The target is a DUF6877 family protein from Clostridioides, possibly a single domain of it. Its binding site is mostly helical and mixes charged, polar and hydrophobic side chains.

Target sequence: MKNKVEINNIQQLNDALNKYNIPFDVLSDIDRRICGWMATGGNEDDAYIKQQYRYVEKFINLFCD

The binder is an antibody Fv with a heavy chain (HC) and a light chain (LC).

Starting design: VH: QVQLQESGAGLVKPSETLSLTCGVAGGYFILNPWSWIRQPPGKGLEWIGEIDDDGSTNYNPSLKSRVTISVDTSKSQFSLKLSSVTAADTAVYYCARDDHYGGEHSSFDYWGQGTLVTVSS VL: DIQMTQSPSILSASVGDRVTITCRASQSIGIYLAWYQQKPGKAPTLVIYDTFLLQSGVPSRFSGTESGTEFTLTISSLQPDDFATYYCQQYESYPYTFGQGTKLEIK

Predicted structure:
């Protein structure tokens, strides 16, 4: 059983993106949503950002390793 | 990019079952939920329901007794069946991708072109 | 079900005008509001999601704001490509619901 990746902050997100091969399409989608959210005055602790972490976790669990 | 395409019969007789399939190209099919949305001619939009990759569904309560949405992850397809149709079910039917990233709150970022289904004798 | 009420139903405007379209939710929906543009014979396209965020490829003349349960789509300087029907959609809770639409026409 593979270990579940756990992402709860931006540093852990960056660590995961450096560790796993994430296709450009997925990276681009995540980046657009995170950058867009921050541009509206949002912050990295918001539920919207944590939703992006769950997306990356799901991708890694299904397609990496 | 993600591309969606609806297919199925455009004419259905009253009391029969409307059946549509949406094929998905590009993207990663099992990452997102998928929805059916319909629009009667000249009218607004109604969300029918959604399905996740594990087969879990959420249906609009107004249609729940007549709706079945299913998924075939091996073909990157999902489908709609709407039973006991009447003229009120005449609409353009769209498939769409939920932009749902690990949560419960989804808008629809990619849509199929739509297919008109007419319920007529 | 959360009702979404759009106003006006029809809006006549000229190229270059600043236009606003309003959508009111029957209860609190947080930020979970999207705007769609639809041209005749075409599928809707996402313009704004999560109240404020421009979808990729959407011109910066489009913006979204909110005050409580009222949500506003603004086009700062109307262009010919912007004449279409606009729908809001809430996705705070099931069932997801749409406003009845606002048709934006050439004056």
């Amino acid at each position: 059983m593979k270990n579940k990746v756990e992402i709860n902050n931006i540093q852990q997100l960056n660590d995961a993106l450096n560790k796993y091969n994430i296709p450009f399409d997925v990276l681009s989608d995540i980046d657009r949503r995170i950058c867009g959210w921050m541009a509206t005055g949002g912050n990295e602790d918001d539920a919207y950002i944590k939703q992006q972490y769950r997306y990356v976790e799901k991708f890694i669990n299904l397609f990496c390793d | 990019q993600v591309q969606l395409q609806e297919s199925g019969a455009g004419l259905v007789k009253p009391s029969e079952t409307l059946s549509l399939t949406c094929g998905v190209a590009g993207g990663y099919f099992i990452l997102n939920p998928w929805s059916w949305i319909r629009q009667p001619p000249g009218k607004g939009l109604e969300w029918i329901g959604e399905i996740d990759d594990d087969g879990s569904t959420n249906y609009n309560p107004s249609l729940k007794s007549r709706v079945t949405i299913s998924v075939d992850t091996s073909k990157s397809q999902f489908s709609l069946k709407l039973s006991s149709v009447t003229a009120a079910d005449t609409a353009v039917y769209y498939c769409a991708r939920d932009d749902h990233y690990g949560g419960e709150h989804s808008s629809f970022d990619y849509w199929g072109q739509g297919t008109l289904v007419t319920v007529s004798s | 079900d959360i009702q979404m009420t759009q106003s006006p139903s029809i809006l006549s405007a000229s190229v270059g005008d600043r236009v606003t379209i309003t959508c009111r939710a029957s209860q609190s929906i947080g930020i979970y509001l999207a705007w769609y543009q639809q041209k005749p014979g075409k599928a809707p396209t996402l313009v704004i999601y999560d109240t404020f965020l421009l979808q990729s490829g959407v011109p910066s003349r489009f913006s979204g704001t909110e005050s409580g349960t009222e949500f506003t789509l603004t086009i700062s300087s109307l262009q010919p490509d912007d004449f279409a029907t606009y729908y809001c959609q809430q996705y705070e809770s099931y069932p997801y619901t749409f406003g009845q639409g606002t048709k934006l026409e050439i004056k």

All structures and outcomes here come from computation, not from measurement. Numbering is sequential along each chain. Binder residues carry HC or LC, and all others belong to the target. Each mutant is built on and compared with the working design, the best so far.

What happens with HC Leu31→Gly and LC Asp50→Lys?

Result: This mutant is expected to reduce affinity sharply. In the working design, HC Leu31 nestles against Tyr55, Lys58, Phe59 and Phe63, while LC Asp50 rests on Tyr48. The mutant cannot be placed reliably on the target, so the cause could be the lost hydrophobic side chain, the charge reversal or both.

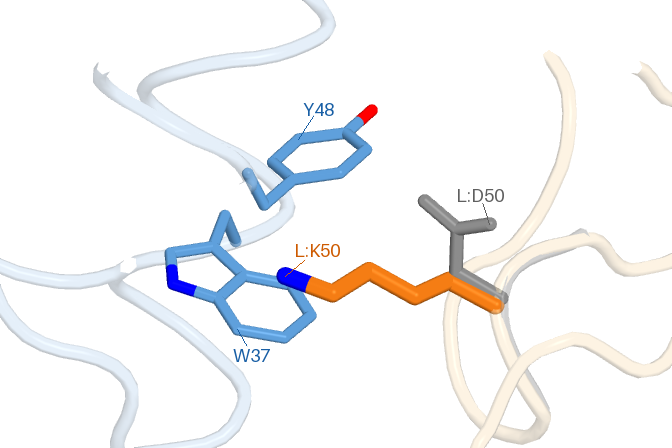
LC Asp50→Lys near Trp37 and Tyr48, with the old side chain gray, the new one orange and target residues blue. These views use one predicted model apiece and draw its polar contacts as dashes; only those that persist from model to model count as bonds in the text.

How about HC Asp53→Ser with HC Tyr101→Gly?

Result: Predicted affinity is about the same, and the working design stays. HC Ser53 gives up a salt bridge to Lys58. HC Gly101 loses a backbone hydrogen bond to Gln51 and only grazes Tyr55, and the backbone bond from HC Ile30 to Lys58 also goes. The contacts do not explain why these losses cost so little.

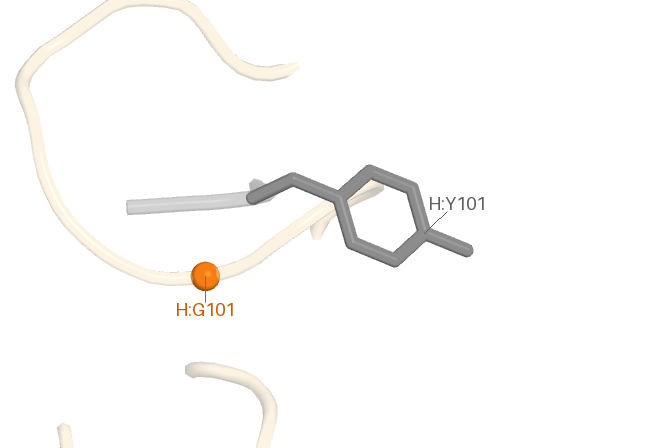
HC Tyr101→Gly, with no target residue near enough to draw.

What do HC Tyr101→Phe and LC Asp50→Gly do?

Result: The mutant is level by the score and is not kept. HC Phe101 lies along Arg54, Tyr55 and Lys58 without the bond to Gln51, and LC Gly50 lets go of Tyr48. HC His100 picks up Tyr48 and Gln51, which may compensate.

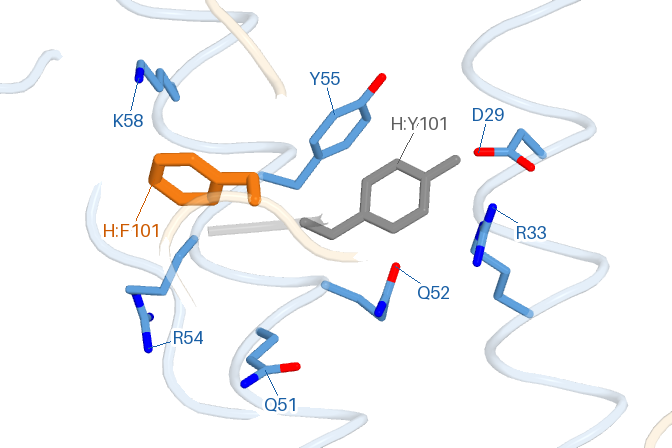
HC Tyr101→Phe among Gln51, Arg54, Tyr55 and Lys58.

And HC Arg97→Asn with HC Tyr101→Val?

Result: This pair is inferior by the score. HC Arg97 sits near the like-charged Arg33, so replacing it could ease repulsion, while valine offers less surface than the ring that leans on Tyr55. No dependable bound structure emerges to show which mutation is responsible.

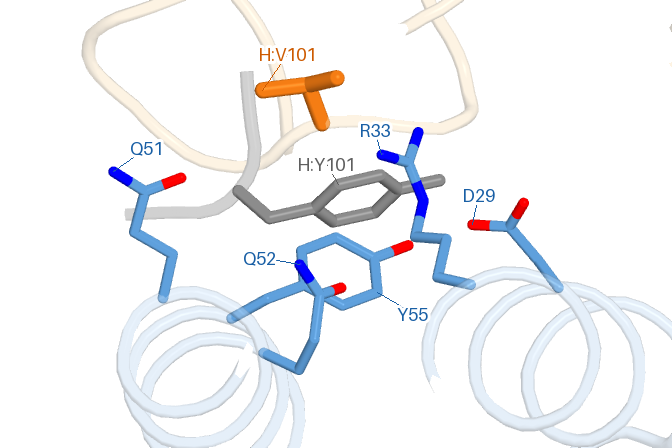
HC Tyr101→Val with Arg33, Gln51, Gln52 and Tyr55.

How do HC Tyr28→Pro and HC Asp52→Glu fare?

Result: They are expected to reduce affinity. HC Tyr28 covers a hydrophobic patch of Pro23, Val26, Phe59 and Phe63, and HC Asp52 pairs with Lys58. Proline may distort the loop, and the longer acid may fit less well, but the mutant's placement is too uncertain to tell.

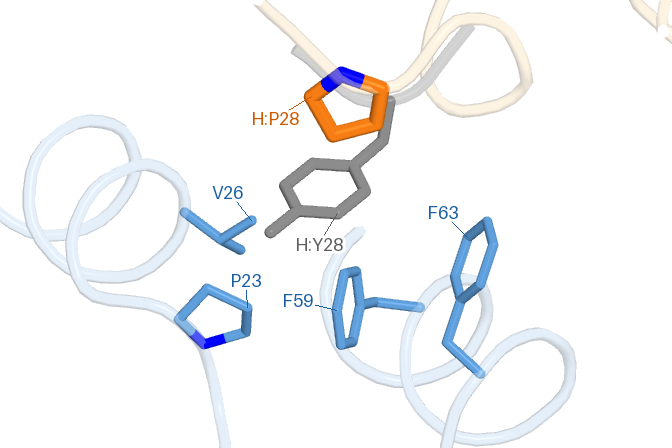
HC Tyr28→Pro beside Pro23, Val26, Phe59 and Phe63.

What about HC Tyr28→Arg with HC Asp99→Glu?

Result: Little change in affinity is expected, so neither is adopted. HC Arg28 still lies against Phe59 and Phe63 and adds a salt bridge to Asp25, while HC Glu99 preserves the bridge to Arg33. Nearby gains and losses may cancel: HC His100 bonds to Gln52, for example, but HC Ile30 and HC Leu31 lose contacts with Lys58.

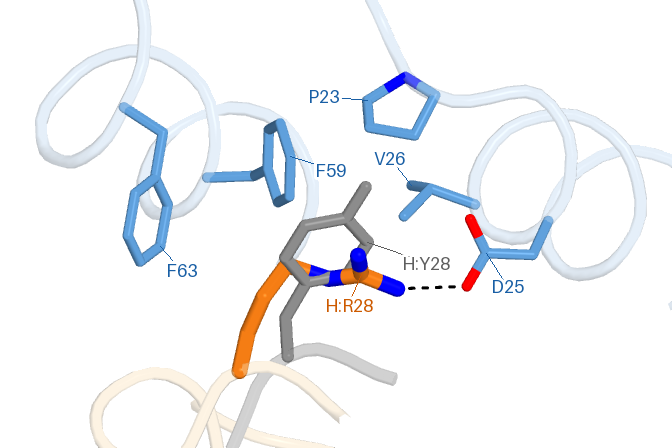
HC Tyr28→Arg with Pro23, Asp25, Val26, Phe59 and Phe63.

What follows from HC His105→Arg and LC Leu53→Lys?

Result: The mutant is far inferior by the score. HC His105 only skims Gln51, whereas LC Leu53 sits against Gly36, Trp37 and Thr40. With no trustworthy model of the new complex, one can only suspect that extra positive charge suits this arginine-bearing site poorly, or that the leucine's packing is missed.

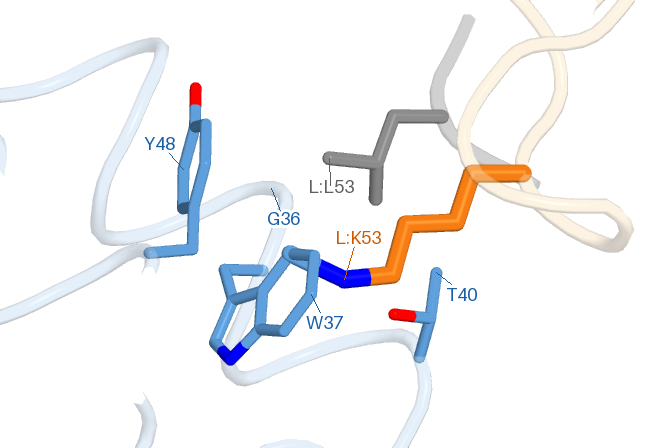
LC Leu53→Lys near Gly36, Trp37, Thr40 and Tyr48.

How does HC Ile30→Glu do alongside HC His105→Tyr?

Result: By the score it is roughly a tie, and the working design stands. HC Glu30 keeps the backbone bond to Lys58 but leaves Leu62 and Phe63. HC Tyr105 settles against Gln51, and LC Asp50 gains a salt bridge to Arg33.

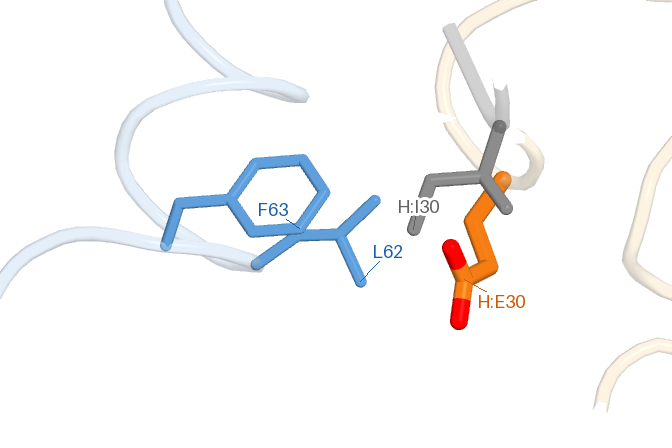
HC Ile30→Glu beside Leu62 and Phe63.

What if HC Tyr101→Phe comes with LC Tyr49→Phe?

Result: Predicted affinity holds steady, and neither mutation is kept. Each removes a hydroxyl. HC Phe101 trades the Gln51 bond for contact with Asp29, Ile30, Arg33 and Gln52 while retaining Tyr55, and LC Phe49 sits closer to Arg32 and Arg33. More packing does not automatically make a better design.

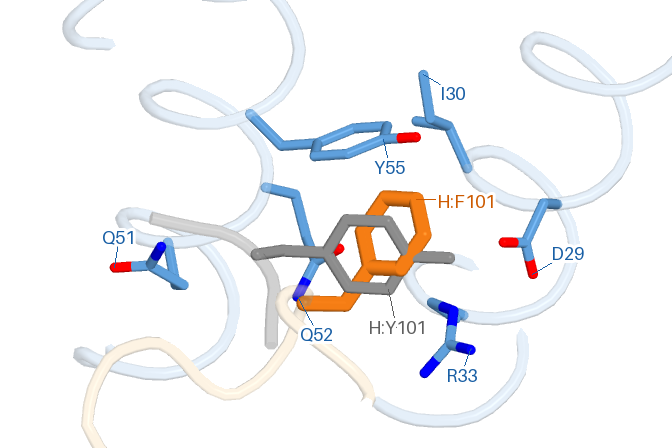
HC Tyr101→Phe among the target's Asp29, Ile30, Arg33, Gln51, Gln52 and Tyr55.

What comes of pairing HC Ile30→Glu with HC Tyr101→Gly?

Result: The pair is expected to enhance affinity greatly and enters the working design. HC Glu30 again keeps only its backbone bond to Lys58, and HC Gly101 just brushes Gln51. HC His100 now lies against Arg33 and Tyr55 and hydrogen-bonds to Gln52, suggesting that removing the neighboring ring gives it room. Both mutations appear in earlier neutral mutants, so neither earns the credit alone.

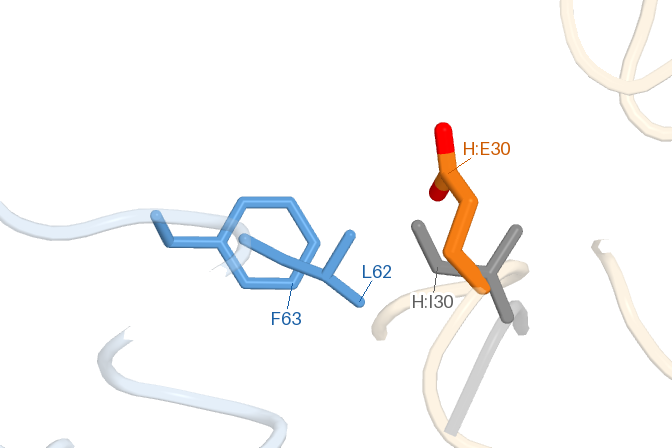
HC Ile30→Glu with Leu62 and Phe63.

Where do HC Asp99→Ser and HC Gly102→Leu lead?

Result: This mutant is superior by the score, and both mutations carry forward. HC Ser99 surrenders the salt bridge to Arg33. HC Leu102 reaches Gln51 and Arg54, where glycine has no lasting contact, and HC Leu31 gains a backbone bond to Lys58. These additions may outweigh the lost bridge.

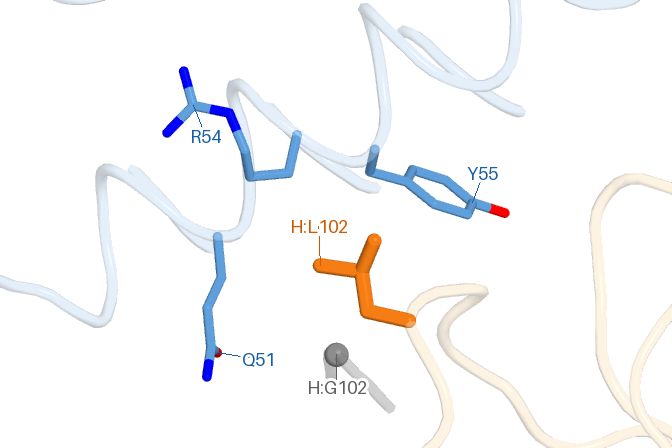
HC Gly102→Leu near Gln51, Arg54 and Tyr55.

What is the effect of HC Asn32→Leu with HC His100→Tyr?

Result: A large reduction in affinity is expected. HC Leu32 grazes Tyr55 much as the asparagine does. HC Tyr100 still meets Arg33, Gln51 and Gln52, but loses Tyr55 and swaps the Gln52 hydrogen bond for one to the backbone of Gln51. The larger ring may suit this polar spot poorly, though the leucine could share the blame.

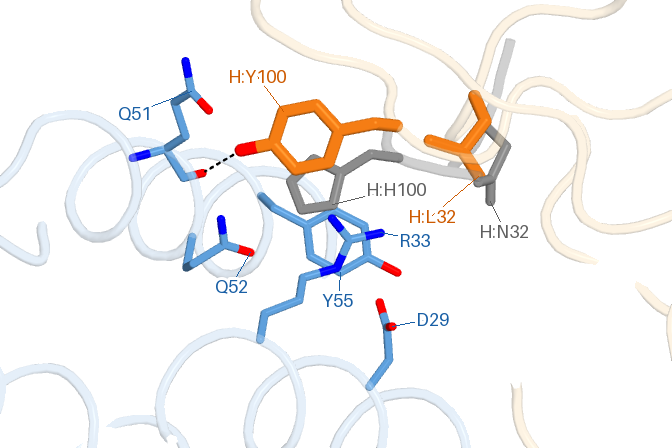
HC His100→Tyr and HC Asn32→Leu with Asp29, Arg33, Gln51, Gln52 and Tyr55.

How about HC Asn32→Gly with LC Ser56→Thr?

Result: The score rates this mutant inferior. HC Gly32 loses a faint contact with Tyr55, LC Thr56 remains at the fringe of Arg32, and HC Tyr28 slips off Pro23. Glycine may loosen the HC loop, but such small contact changes leave the cause unclear.

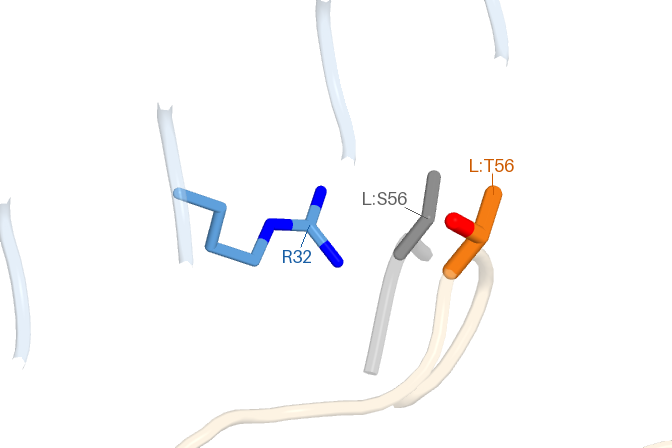
LC Ser56→Thr beside Arg32.

What do HC Tyr28→Val and LC Tyr49→Gln bring?

Result: Together they are expected to reduce affinity. HC Val28 retains Phe63 but not Pro23 or Phe59, and LC Gln49 exchanges packing against Arg33 for a hydrogen bond to Arg32. New contacts elsewhere apparently cannot make up for the lost aromatic surface.

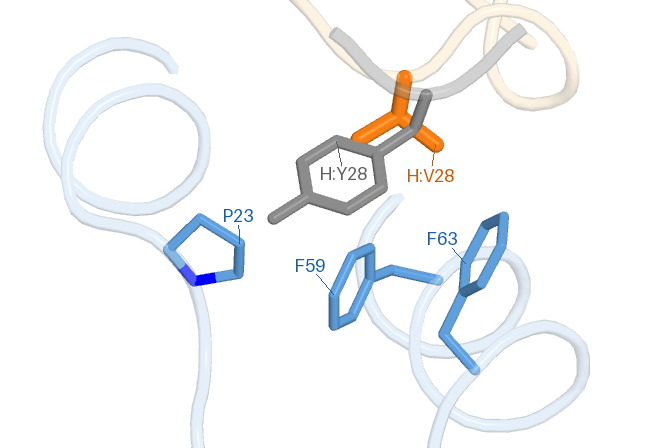
HC Tyr28→Val near Pro23, Phe59 and Phe63.

What happens with HC His100→Gln and HC Leu102→Ser?

Result: The mutant is expected to enhance affinity and becomes the working design. HC Gln100 hydrogen-bonds to Asp29, Gln51 and Gln52 while staying against Arg33. HC Ser102 makes no lasting contact and HC Leu31 loses its bond to Lys58, but HC Glu104 now meets Gln51. A flexible amide that both donates and accepts hydrogen bonds plausibly suits this polar cluster, although the serine may contribute too.

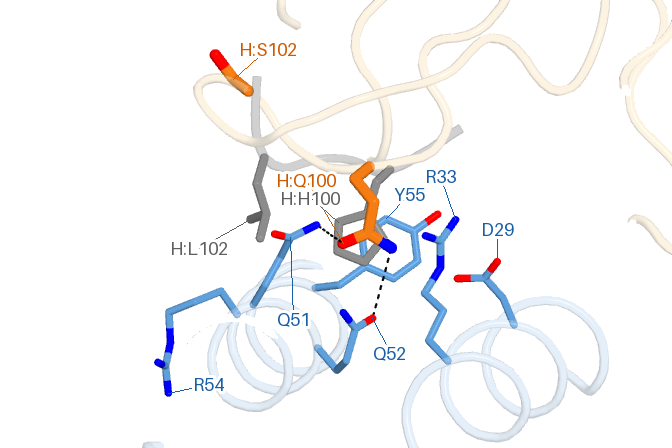
HC His100→Gln and HC Leu102→Ser with Asp29, Arg33, Gln51, Gln52, Arg54 and Tyr55.

That mutant is the best overall, far superior to the start by the score and with a confidently modelled interface. It carries HC Ile30→Glu, HC Asp99→Ser, HC His100→Gln, HC Tyr101→Gly and HC Gly102→Ser, with the LC unchanged.

Final design: VH: QVQLQESGAGLVKPSETLSLTCGVAGGYFELNPWSWIRQPPGKGLEWIGEIDDDGSTNYNPSLKSRVTISVDTSKSQFSLKLSSVTAADTAVYYCARDSQGSGEHSSFDYWGQGTLVTVSS VL: DIQMTQSPSILSASVGDRVTITCRASQSIGIYLAWYQQKPGKAPTLVIYDTFLLQSGVPSRFSGTESGTEFTLTISSLQPDDFATYYCQQYESYPYTFGQGTKLEIK

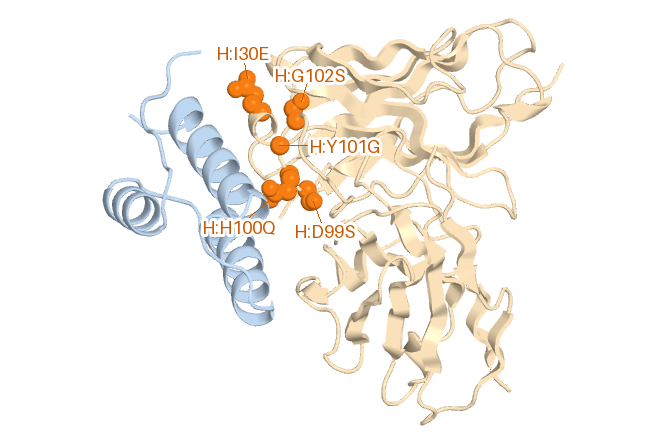
The final complex, with the target pale blue, the binder pale orange and side chains that differ from the start as orange spheres.

For this target, the predictions favor a hydrogen-bonding side chain at HC 100, facing Asp29, Gln51 and Gln52. The best version is glutamine with small neighbors, accompanied by HC Glu30. They also favor enough bulk to cover the patch around Phe59, supplied by HC Tyr28 and HC Leu31, although arginine appears tolerated at HC 28.

Around this core, HC Asn32 bonds to Tyr55, HC Asp52 and HC Asp53 pair with Lys58, and LC Asp50 pairs with Arg33. LC Ile31, LC Tyr49, LC Phe52 and LC Leu53 add hydrophobic packing. The salt bridges from HC 53 and HC 99 appear dispensable.

Because mutations come in pairs, the cautions are tentative. The predictions disfavor mutants that shrink HC 28 or HC 31, replace HC Asn32, put tyrosine at HC 100, or place lysine at LC 50 or LC 53.